A minibinder against a Mesorhizobium helix-turn-helix regulator

The target, a helix-turn-helix transcriptional regulator from an unclassified Mesorhizobium: MLSPHLRRASLIGDLLDQGRVITHLYRQALDHLAVPVVLTHANGAILHANAAAEQMFSAQGPILSRNGLLQAQNPVAARALLDAIASAAGADASLGARGIGLPVSAQGQPPAVAYVLPLTEGTARAVFRPACAAVFISTTTSASPLPEAVLITLFDLTPAEARVLLRIGGGLSASKSASSLGIGENTLKTHLNRIFARTGTRRQADLVKLVSDIGTPLAAHGP

The starting binder, of 94 residues: MIKLSSDVSIDEVRAIAKRAAERYAELANEDGESYSADDLSVDIDRFRSSDGSDVYIVVASDKSGKSLFAFEVIDGTIQQHYTSGGIPFEDLFR

Co-folded model of the target and the binder:
Amino acid sequence: MLSPHLRRASLIGDLLDQGRVITHLYRQALDHLAVPVVLTHANGAILHANAAAEQMFSAQGPILSRNGLLQAQNPVAARALLDAIASAAGADASLGARGIGLPVSAQGQPPAVAYVLPLTEGTARAVFRPACAAVFISTTTSASPLPEAVLITLFDLTPAEARVLLRIGGGLSASKSASSLGIGENTLKTHLNRIFARTGTRRQADLVKLVSDIGTPLAAHGP
Amino acid sequence: MIKLSSDVSIDEVRAIAKRAAERYAELANEDGESYSADDLSVDIDRFRSSDGSDVYIVVASDKSGKSLFAFEVIDGTIQQHYTSGGIPFEDLFR
């Protein structure tokens, strides 16, 4: 709400202060994640790395920061990681935006997977312009589910919305997702519409594409 | 999970990867691409992970260097994988 006494210079100062607060709060939200998360340009340039990612870089983990670029330590995986980031960011428009899970294991390290999620909408993209992808790293060797907390943070989802997204990504139909969650189909449709807005998708098939290729049979391990 | 021999050699992994690359090209060409036999290359690294596992990382690429599929073999089992182009990973081995 702008008061009638607000000057143009004061309004510009207030808008800049609001932007700094939103950026600070979002950085804090990312730092609460125990999982290394890196926000990148489509070319793999690092725009932001959370605290866990900075610790991974300092510890010479499976993924490094070299000359401002995200780089897998294993040389065979290194080009594939950059290609996965570009593909997830929609540089190949014929395939559309999708999530990608890529093995990035390296000698002397536990087996590791980089999960690459496209960022088309939401706070992460607004704060870290021009972020096109989020990369998070897991040392889990199985096809483990996407961390719910990462989805909530990256896409500004509620826990209920994240549970719906995980059911859809695990291959359940809308009807079976509603049954699995004990909710009505109209309630599920309301959740889906909000998920579409937050993820920058328009159809259920786009949501499946976003999360299914990162190897998450979340329905098998979900609540 | 696709299981190979528990003592699989790098030559065996390379042969498997080359067959998978040929299969990828066949499937992609059915969908309108035009890969030739020489358009795909396979890169493999083999190492021991910190937990003592015998690990191969395999990446197949096109002429431009774009990665088309990747997979990891841990103690003879294909574990984590990725395939581009809408081609199911399992179809590369049929």

The site spans a target helix bearing V76, A80 and D83, a strand carrying I100 to P103, and the loop from V104 to P111. The binder meets it mainly with four strands. All structures and binding outcomes here are computed, not measured.

1. The D45→E/D51→R/S64→N/G86→Y change is predicted to hurt binding badly. Binder D45 hydrogen-bonds to target N74, and binder D51 rests against target P111; the other two positions contribute little contact. Longer side chains may fit these places poorly, but the candidate has no reliable pose to show which edit matters.

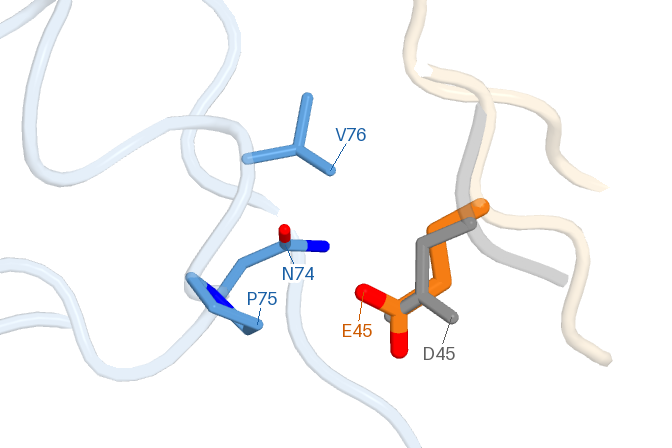
D45→E beside target N74, P75 and V76, with the old side chain gray, the new one orange and target residues blue. Each close-up shows one of several predicted models, with close polar atoms joined by dashes; the text counts only contacts that most of the models share.

2. With D51→T/Q80→K, the binder is predicted to bind far less tightly. Its placement becomes uncertain. Binder Q80 lies against target P103 and V113, nonpolar neighbours that may accommodate a charge poorly, although the edit facing target P111 could also be responsible.

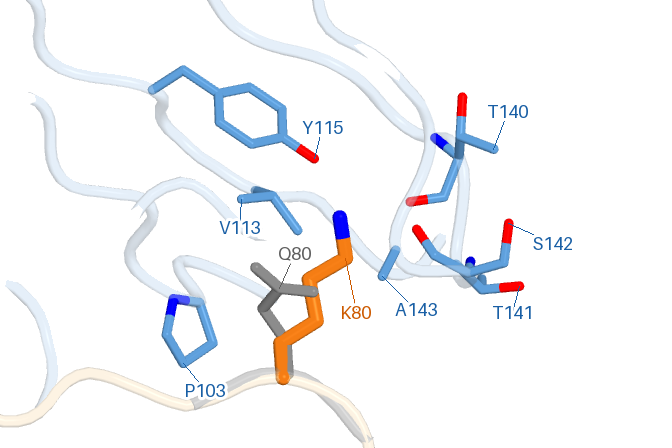
Q80→K laid onto the earlier pose, near target P103, V113 and Y115.

3. Predicted binding after M1→G/S84→R is stronger. Neither original residue makes a steady contact, nor does the new glycine. The arginine, however, forms a salt bridge with target D83 and a hydrogen bond to target S87, making it the likelier contributor. Binder S67 loses a hydrogen bond to that same aspartate, while binder D43 gains a salt bridge with target R79 and binder R48 a backbone bond with target G108. This candidate becomes the current lead.

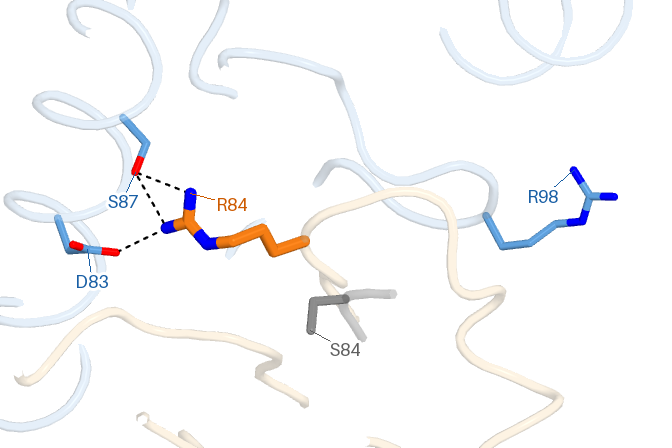
S84→R with target D83, S87 and R98.

4. The R84→P/G85→P pair seems, in prediction, to hurt binding greatly. No dependable pose emerges. Proline cannot reproduce the arginine's bonds to target D83 and S87, and two consecutive prolines may overconstrain the binder loop.

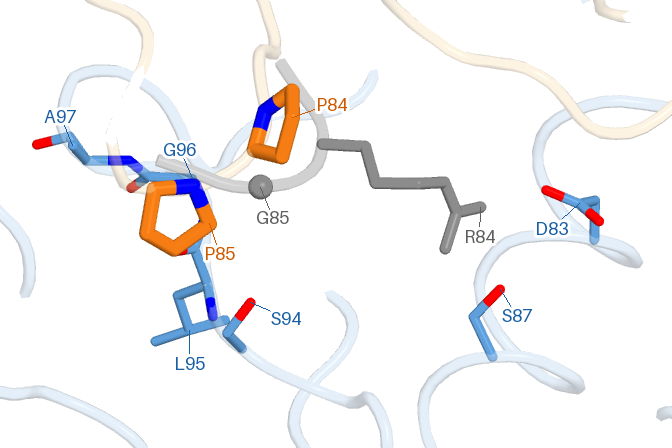
R84→P/G85→P laid onto the earlier pose, near target D83, S87 and L95.

5. The S49→Q/K66→G change sharply weakens predicted binding. Binder S49 sits against target P111, whereas binder K66 only grazes the target. Glutamine may crowd the proline, or glycine may loosen the binder loop; without a credible pose, both remain conjectures.

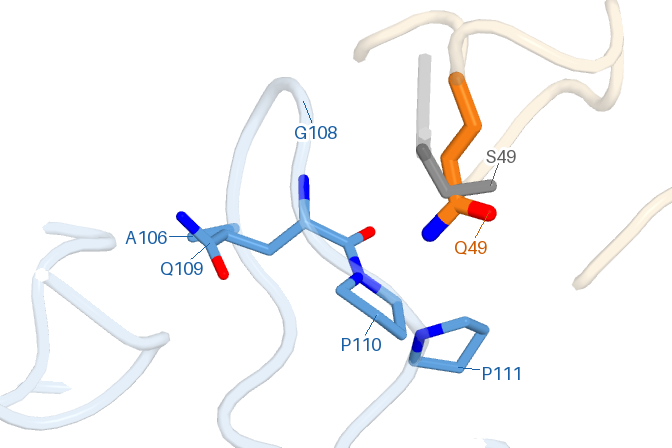
S49→Q laid onto the earlier pose, near target Q109, P110 and P111.

6. With D43→L/E72→R/R84→Q/G85→D, the modelled binder appears to hold the target much less tightly. It finds no settled position. The edits remove the charges needed for salt bridges with target R79 and D83, and reverse the charge of binder E72, which hydrogen-bonds to target S105. Any of these could be costly.

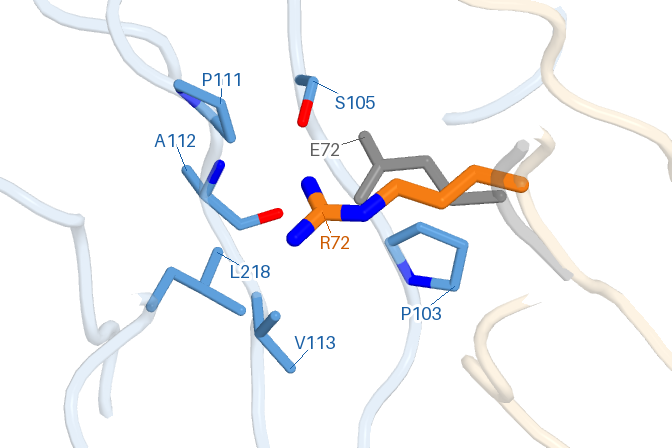
E72→R laid onto the earlier pose, near target P103, S105 and P111.

7. Computed binding after F47→M/Q80→E is much weaker. In the current lead, binder F47 covers target S105, A106 and Q107, and binder Q80 touches target V113 and L218. A carboxylate may be unwelcome beside these last two hydrophobic residues, but the unresolved pose leaves the edits' roles open.

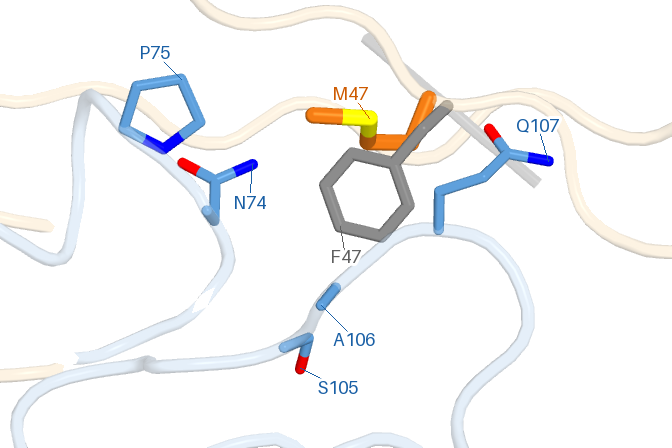
F47→M laid onto the earlier pose, near target S105, A106 and Q107.

8. The D43→N/F47→Y/S67→D/I74→V set is expected to hurt binding severely. The model cannot place this candidate reliably. It gives up the charge paired with target R79, adds a hydroxyl near the target loop, puts an acid beside target D83 and shortens a side chain touching target P111. Charge repulsion is one plausible cause among several.

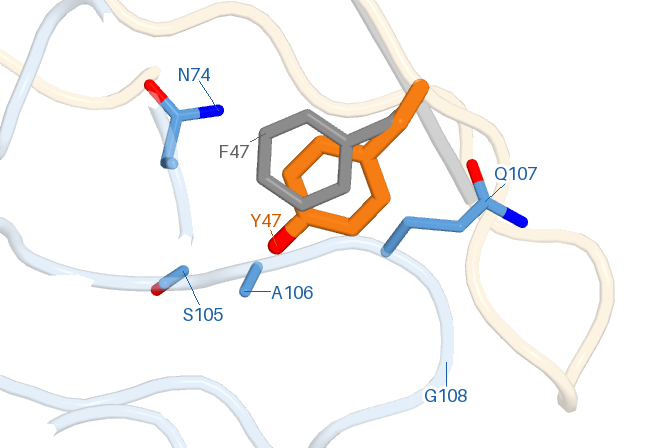
F47→Y laid onto the earlier pose, near target S105, A106 and Q107.

9. The F47→I/S49→A change helps predicted binding. Isoleucine covers the same target stretch, S105 to Q107, so an aromatic ring appears unnecessary. Alanine keeps the contact with target P111, and its methyl group may suit that nonpolar ring better than a hydroxyl does. Binder S67 also regains its hydrogen bond to target D83. Both edits pass into the current lead.

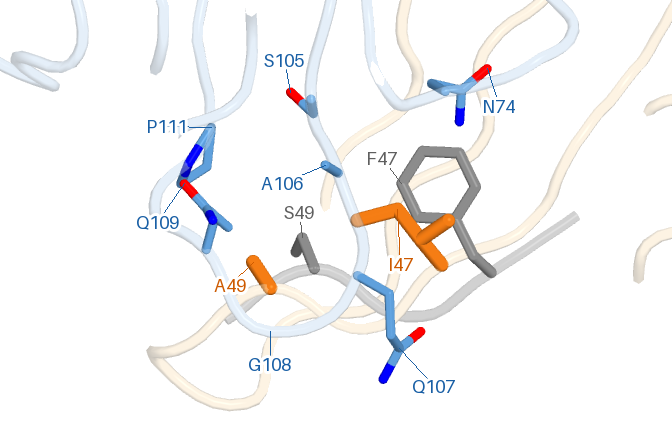
F47→I/S49→A with target S105, A106, Q107 and P111.

10. With I47→M/G65→D/K66→R/A70→I, the binder is predicted to bind more tightly. Methionine preserves the loop contacts, which casts suspicion on Q80→E in candidate 7, though the background differs. Binder residues 65 and 66 remain peripheral. The clearest difference is at binder position 70, where alanine scarcely reaches target L102 and P103 but isoleucine packs against both, plausibly filling a hydrophobic gap. Binder Q80 gains contact with target P103, while binder Y82 leaves target L102 and binder S67 again loses a hydrogen bond. All four edits join the current lead.

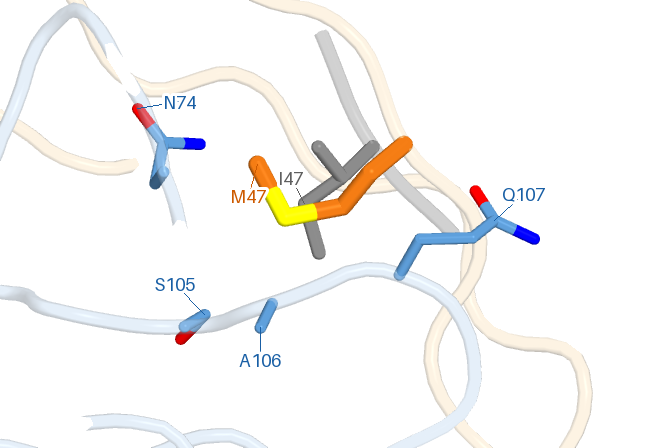
I47→M with target N74, S105, A106 and Q107.

11. Predicted binding after I44→T/R84→S is weaker. Binder position 44 loses only a marginal contact with target V76. Serine, however, forfeits the arginine's bonds to target D83 and S87, and the returning hydrogen bond from binder S67 apparently does not compensate. Together with candidate 3, this supports a role for the arginine, though neither isolates it.

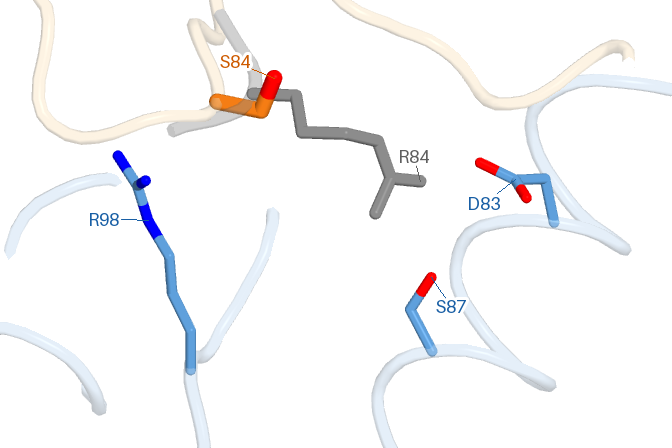
R84→S with target D83, S87 and R98.

12. The R66→M/I70→Y pair seems, by computation, to hurt binding greatly. No trustworthy pose remains. Binder R66 only brushes target D83, so the likelier difficulty is tyrosine, which may be too bulky for the space isoleucine occupies against target L102 and P103.

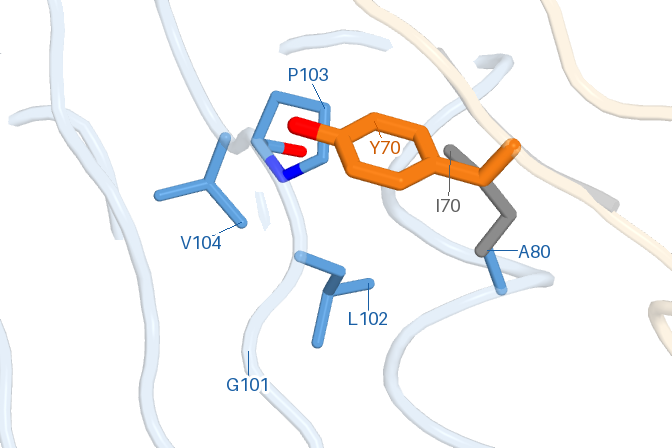
I70→Y laid onto the earlier pose, near target A80, L102 and P103.

13. The R48→P/R66→K/S67→T/Q80→N change is predicted to damage binding heavily. Proline loses the backbone hydrogen bonds to target Q107 and G108, and neighbouring binder A49 and S50 lose their contacts with target P111 and Q109. Asparagine, shorter than glutamine, no longer reaches the backbone of target G101. Threonine adds contacts with target A80 and D83, apparently too little to offset these losses, while lysine stays marginal.

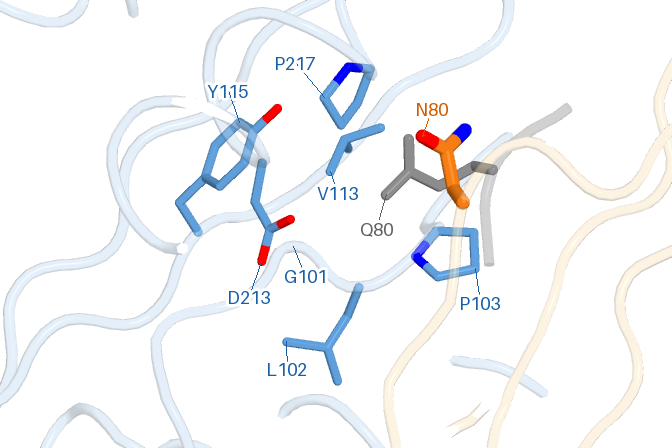
Q80→N with target G101, L102, P103 and V113.

14. With M47→H/V55→Q/E72→R/Q80→Y, the binder is expected to bind far less tightly. Its position is again undetermined. Two polar residues replace hydrophobic ones near target S105, the glutamate bonded to that serine disappears, and a large ring replaces the glutamine fitted against target G101 to P103. Their effects cannot be separated.

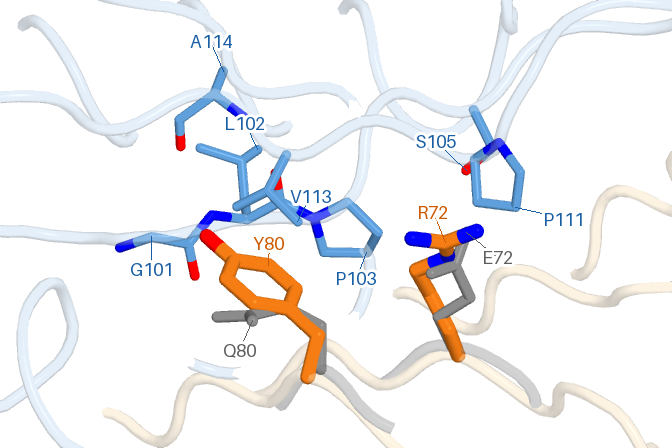
Q80→Y/E72→R laid onto the earlier pose, near target G101, P103, S105 and V113.

15. Modelled binding after R48→M/G85→N is much weaker. Methionine keeps both backbone bonds to target Q107 and G108, and binder position 85 loses only a glancing contact with target R98. The contacts do not explain so large a decline.

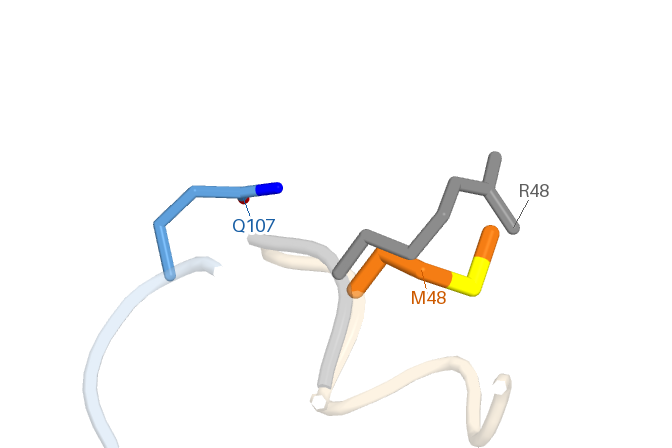
R48→M beside target Q107.

The best design is candidate 10, predicted to bind far better than the start and with a confidently modelled interface: GIKLSSDVSIDEVRAIAKRAAERYAELANEDGESYSADDLSVDIDRMRASDGSDVYIVVASDKSDRSLFIFEVIDGTIQQHYTRGGIPFEDLFR

It carries M1→G/F47→M/S49→A/G65→D/K66→R/A70→I/S84→R.

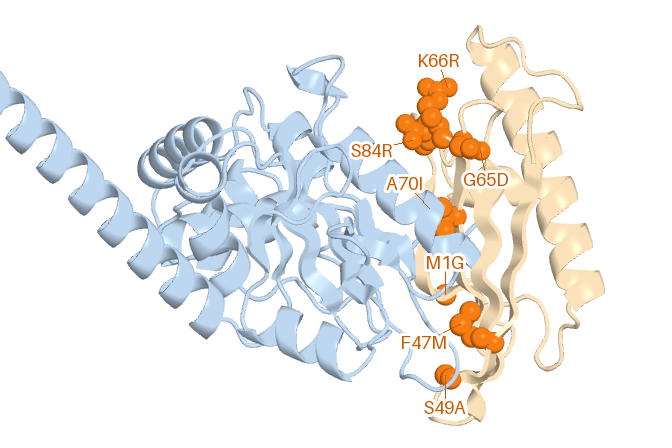
The final complex, with the target pale blue, the binder pale orange and side chains that differ from the start as orange spheres.

The predictions favor a binder with a nonpolar centre and complementary charges around it. At the centre, binder I70 packs against target L102 and P103, supported by binder I57. Along the target loop, they favor methionine or isoleucine at binder position 47, a small residue at 49 and isoleucine at 74, with binder R48 and S50 supplying backbone hydrogen bonds. Along the target helix, binder D43 and R84 pair with target R79 and D83, and binder D45 bonds to target N74. Binder E72 and Q80 provide hydrogen bonds to target S105 and the G101 backbone.

The predictions disfavor proline at binder position 48, a bulky ring at 70, arginine at 72, loss of either salt bridge, and every tested replacement of binder Q80 or G85. Each of these edits comes with others, so the cautions are inferences from combinations.